An aspartate carries its negative charge in the middle of an otherwise greasy helical surface, with leucines, a valine and phenylalanines around it and glutamates further along. This surface belongs to our target, a polymerase nucleotidyl transferase domain-containing protein from Desulfurobacteriaceae. The binder is a nanobody, numbered sequentially along its chain rather than by an antibody scheme. All structures and binding outcomes here are computed predictions, not measurements.

Target: MGTTGKQSYKTAKSLSEIVNLLLKHKEKLRKEYGVKHLKIFGSYARNEQKEDSDLDILVSLSGKIDLLGFVDLKFYLEEITGLPVDLVSDKGMSPFLKPYIEKHIVEVF

Starting nanobody: EVQLAESGGGLVEPGGSLRLSCAASGRFFGSKANGWGRQAPGKQRELVATIINKSSTLYVDSVKGRFTISRDNAKNTVYLQMNSLKPEDTAVYYCNAYNRITPNNRLTSWGQGTQVTVSS

Each variant is built on the best design so far, the incumbent, and compared with it. Mutations always refer to the binder. The first incumbent is the starting nanobody, for which no binding orientation is reliably predicted.

We begin in CDR3 with N96G/Y98R, which is predicted to underperform the incumbent. One mutation removes a side chain and the other trades an aromatic ring for a positive charge. Neither design docks convincingly, so contacts cannot explain the result.

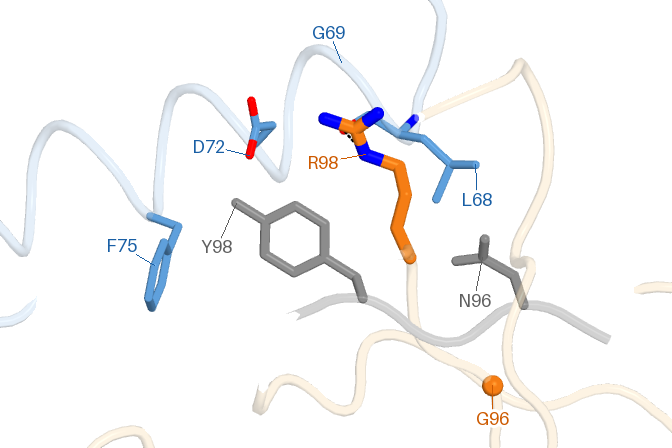
N96G/Y98R near target L68, G69, D72 and F75, with old side chains in gray, new ones in orange and target residues in blue. These views use one predicted model apiece and draw its polar contacts as dashes; the text follows the consensus of the predictions, so the two can differ.

Versus the incumbent, T50H/R100K is expected to bind worse. It puts a ring into CDR2 and shortens a basic side chain in CDR3. Placement stays uncertain, and we cannot apportion the loss.

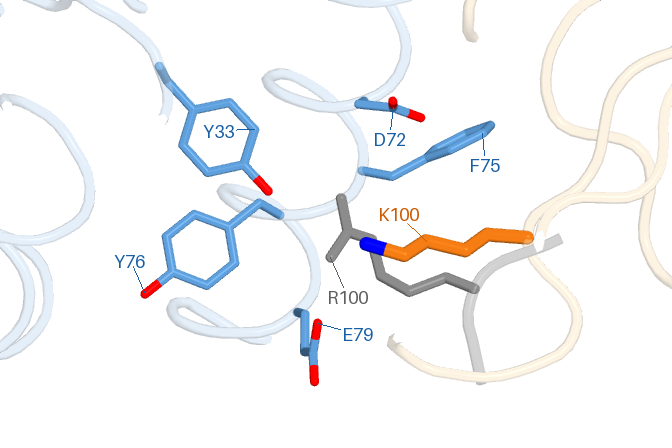
R100K with target Y33, D72, F75, Y76 and E79.

It would seem that R100A leaves predicted affinity lower. Since this mutation comes alone, we can infer that the arginine offers something a methyl group does not, although no dependable pose shows what.

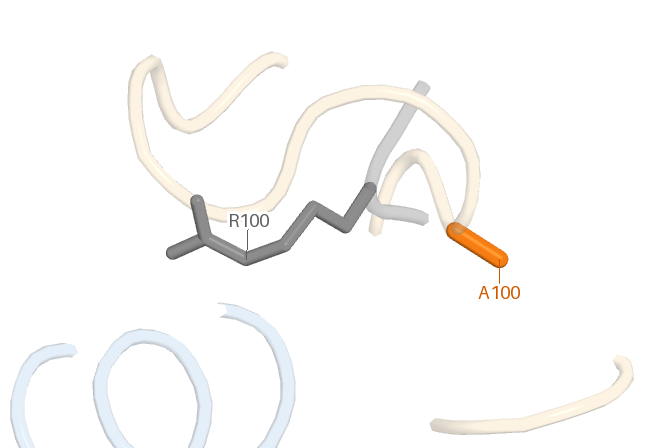
R100A, with the old binder laid onto the new pose and no target residue close enough to draw.

N96G/R100K likely makes a looser binder in the model. Both mutations have appeared with other partners, and this pairing again yields no trustworthy interface. Lysine keeps the charge of arginine, but the accompanying glycine prevents us from judging it separately.

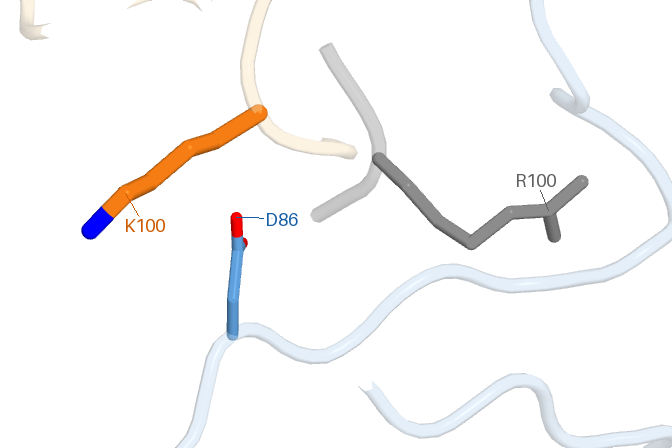
R100K near target D86, with the old binder laid onto the new pose.

For I52Y/N96V, the prediction is essentially unaltered binding. CDR2 gains an aromatic ring and CDR3 exchanges an amide for a branched hydrocarbon. A tie between unsettled complexes says little about either position, and the incumbent stays.

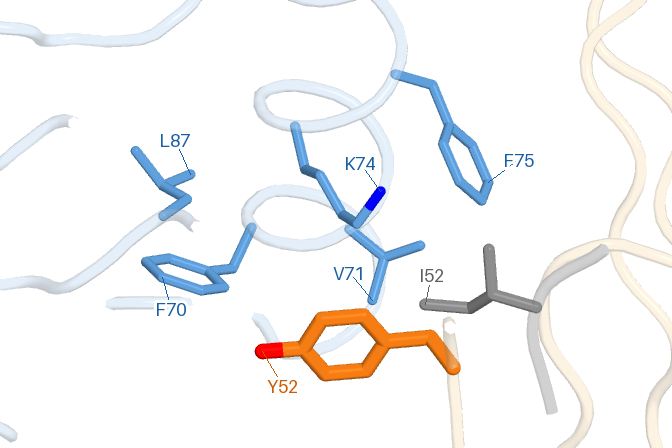
I52Y with target F70, V71, K74, F75 and L87.

R100I/P103R is predicted to fall short of the incumbent. It moves a positive charge along CDR3 and removes a proline's constraint on the backbone. There are still no reliable contacts to interpret.

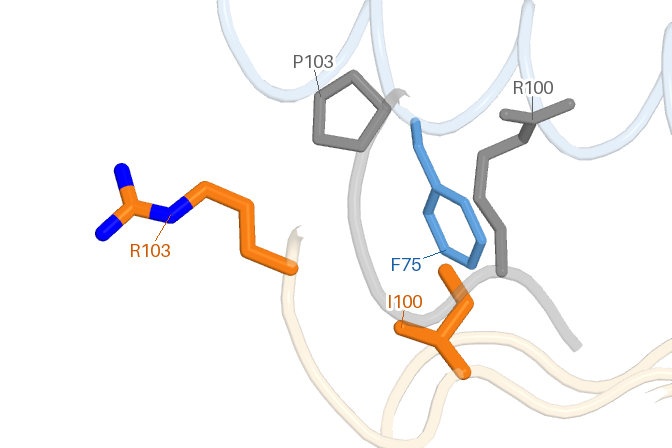
R100I/P103R near target F75, with the old binder laid onto the new pose.

Against the incumbent, Y98F/R106H binds worse in the model. The tyrosine loses its hydroxyl, and the arginine becomes a shorter, mostly neutral histidine. With the orientation unresolved, either mutation could be responsible.

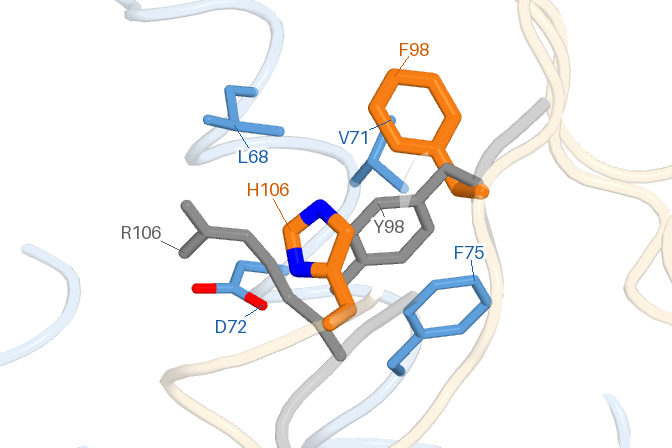
Y98F/R106H with target L68, V71, D72 and F75, the old binder laid onto the new pose.

T108N appears to leave predicted affinity far higher. This variant becomes the incumbent, and we now have a well-defined complex, in which binder L58 rests against target L67 and F70 and binder R106 forms a salt bridge with the central aspartate, D72. Yet N108 itself, at the end of CDR3, only grazes target L68. So light a contact does not explain the gain; perhaps replacing the β-branched threonine lets the loop settle differently.

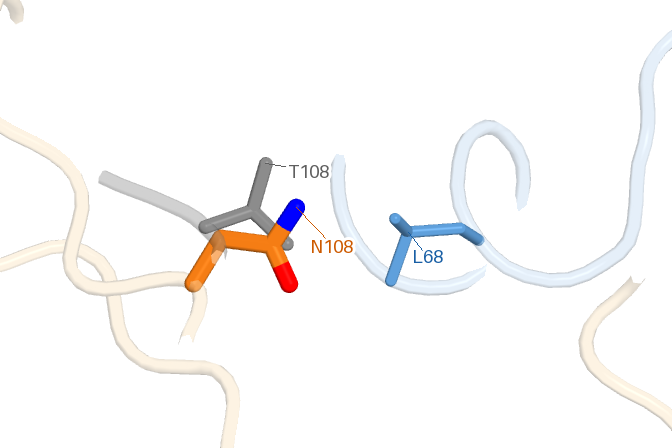
T108N beside target L68.

L58F/R106D likely makes a much looser binder, by prediction. The defined pose dissolves, taking with it the CDR2 leucine's packing and the arginine's salt bridge. An aspartate would plausibly repel target D72, and a phenylalanine might crowd target L67 and F70, but this variant cannot separate those effects.

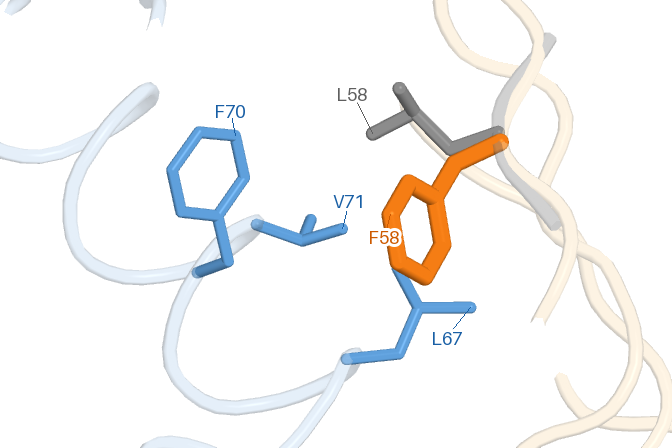
L58F with target L67, F70 and V71, the variant laid onto the earlier design's pose.

The computed result for K54D/T102N is improved binding, and both mutations carry forward. Position 54 in CDR2 has no stable contact as lysine or aspartate, while position 102 in CDR3 only brushes target E79 before and after. Binder T50 even loses its packing against target L67. The contacts leave this improvement unexplained.

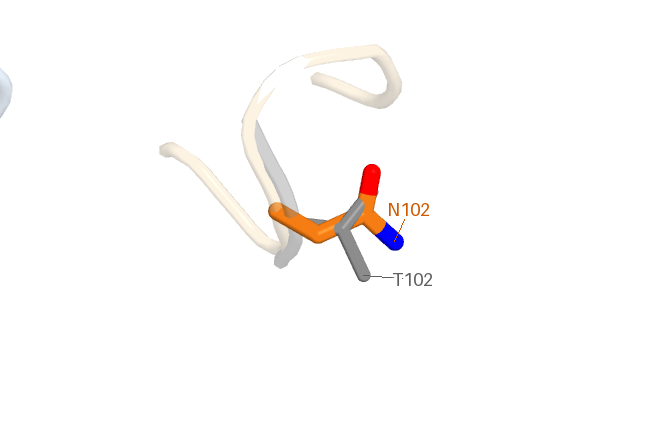
T102N, with no target residue close enough to draw.

T50Q is predicted to underperform the incumbent by a wide margin. The CDR2 threonine lies just within reach of target V71, and with glutamine the binder no longer docks reliably. Presumably a longer polar side chain fits poorly beside this hydrophobic patch. Notice that a residue can make little contact and still be sensitive to replacement.

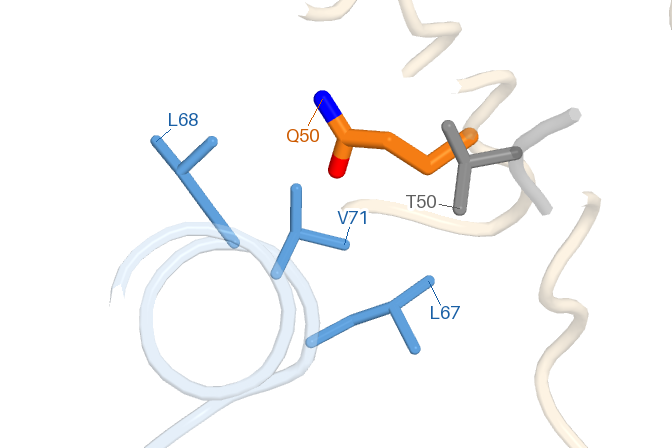
T50Q with target L67, L68 and V71.

Versus the incumbent, R106W is expected to bind far worse. The salt bridge to target D72 goes, as does the defined pose. Tryptophan cannot complement the aspartate's charge, and its rigid bulk may be hard to accommodate.

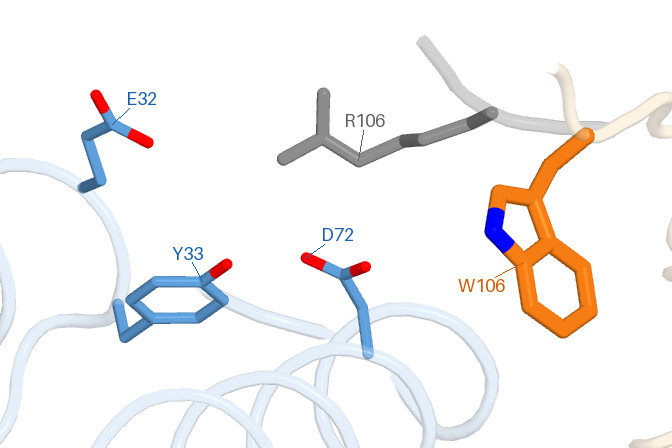
R106W with target E32, Y33 and D72, the variant laid onto the earlier design's pose.

R100V would seem to leave predicted affinity far lower, with no settled pose. In the incumbent, R100 lies against target D72, F75 and Y76 and forms salt bridges with D72 and E79. Arginine suits this mixed surface because it has a hydrocarbon stem for the rings and a charged tip for the acids. Valine lacks both reach and charge. The earlier loss with alanine fits this reading, though the lysine variants caution that charge alone may not suffice.

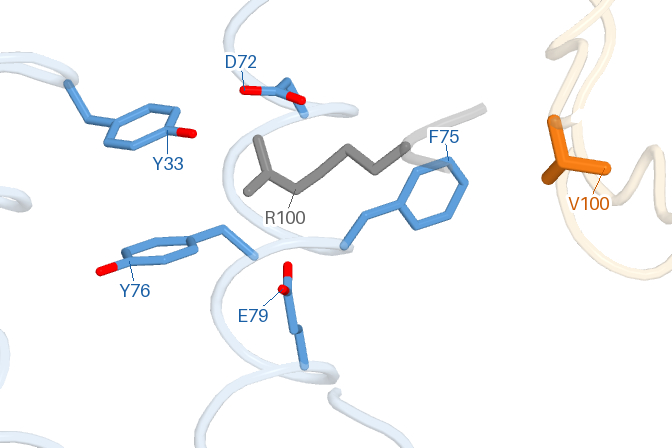
R100V with target Y33, D72, F75, Y76 and E79, the variant laid onto the earlier design's pose.

In the model, R106G likely gives a looser binder. The salt bridge to target D72 disappears and glycine makes no lasting contact, but the complex holds with some rearrangement. Binder T50, R100 and N108 gain packing on target L67, E79 and L68, respectively, while binder I52 and P103 lose theirs on target V71 and E79. The loss is milder than with tryptophan, suggesting that removing the charge costs something and adding bulk costs more.

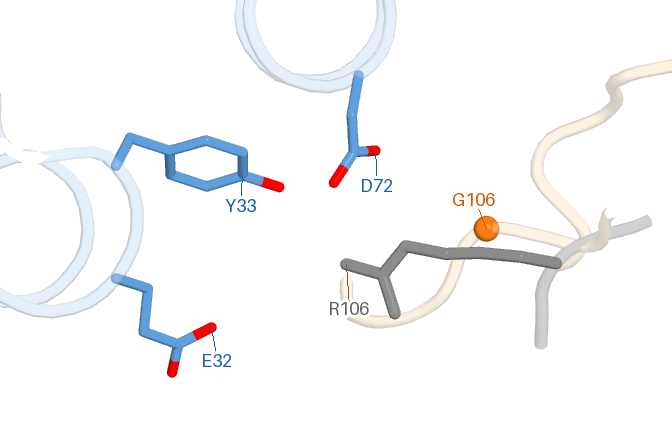
R106G with target E32, Y33 and D72.

Y98F/P103L returns a prediction of improved binding and becomes the incumbent. Binder Y98 packs against target L68, D72 and F75 and hydrogen-bonds to D72; phenylalanine gives up that bond, keeps the packing and adds V71. Binder P103 rests on target E79, whereas leucine also reaches Y76 and I80 and makes a backbone hydrogen bond to target K28. Meanwhile, binder R100 exchanges its salt bridge with E79 for packing. Broader hydrophobic contact plausibly outweighs the lost polar interactions, but neither mutation is tested alone, so the credit belongs to the pair.

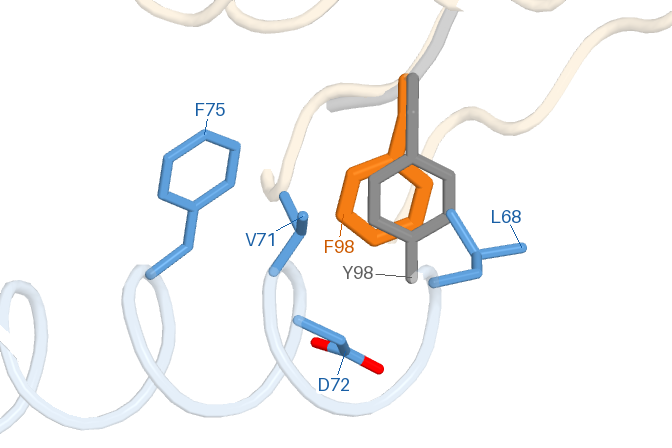
Y98F with target L68, V71, D72 and F75.

I52V is predicted to roughly match the incumbent and is not retained. Both side chains pack from CDR2 against target V71, K74 and F75, so isoleucine's extra carbon appears dispensable.

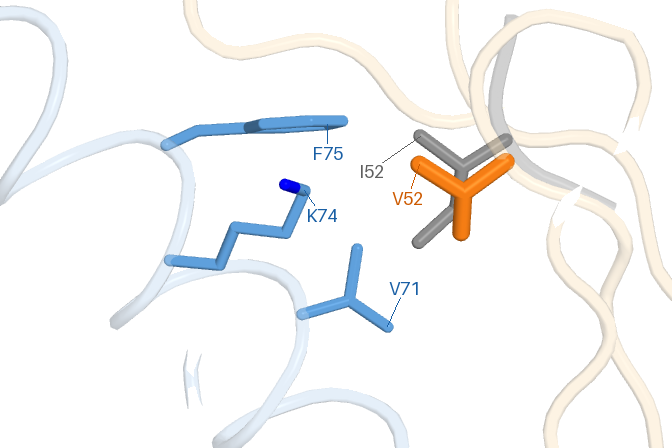
I52V with target V71, K74 and F75.

The best design overall therefore carries K54D/Y98F/T102N/P103L/T108N. It has a confidently modelled interface and is predicted to bind far better than the starting nanobody.

Final nanobody: EVQLAESGGGLVEPGGSLRLSCAASGRFFGSKANGWGRQAPGKQRELVATIINDSSTLYVDSVKGRFTISRDNAKNTVYLQMNSLKPEDTAVYYCNAFNRINLNNRLNSWGQGTQVTVSS

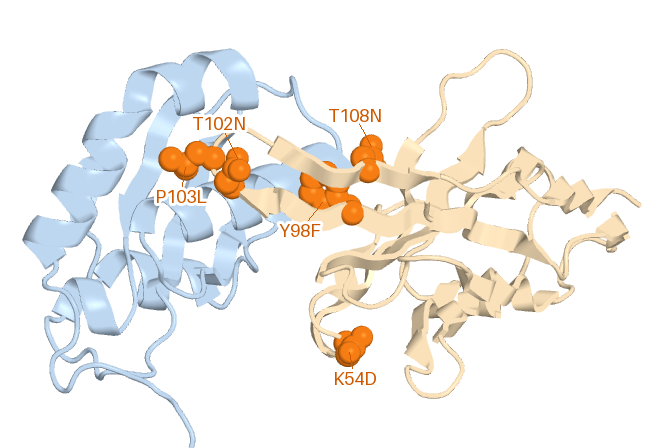
The whole final complex, with the target in pale blue, the binder in pale orange and side chains that differ from the start as orange spheres.

What does this target want? The predictions favor hydrophobic cover along its helix, with positive charge aimed at D72. Binder F98 supplies an aromatic ring over target L68, V71, D72 and F75. Binder R100 and R106 both form salt bridges with D72, and R100 also hydrogen-bonds to target Y33 and lies along F75, Y76 and E79.

Around this core, the modelled interface relies on aliphatic side chains. Binder L47, L58 and V60 gather on target L67, isoleucine or valine at binder position 52 covers target V71, K74 and F75, and binder L103 reaches target Y76, E79 and I80. From CDR1, binder K32 and A33 pack on target F75, with K32 also pairing with target E78, although neither is varied here.

The predictions also favor asparagine at binder position 108 and the D54/N102 pair, for reasons the contacts do not reveal. They argue against replacing either CDR3 arginine, especially with a short hydrophobic residue at 100 or a bulky one at 106, and against lengthening the small threonine at 50.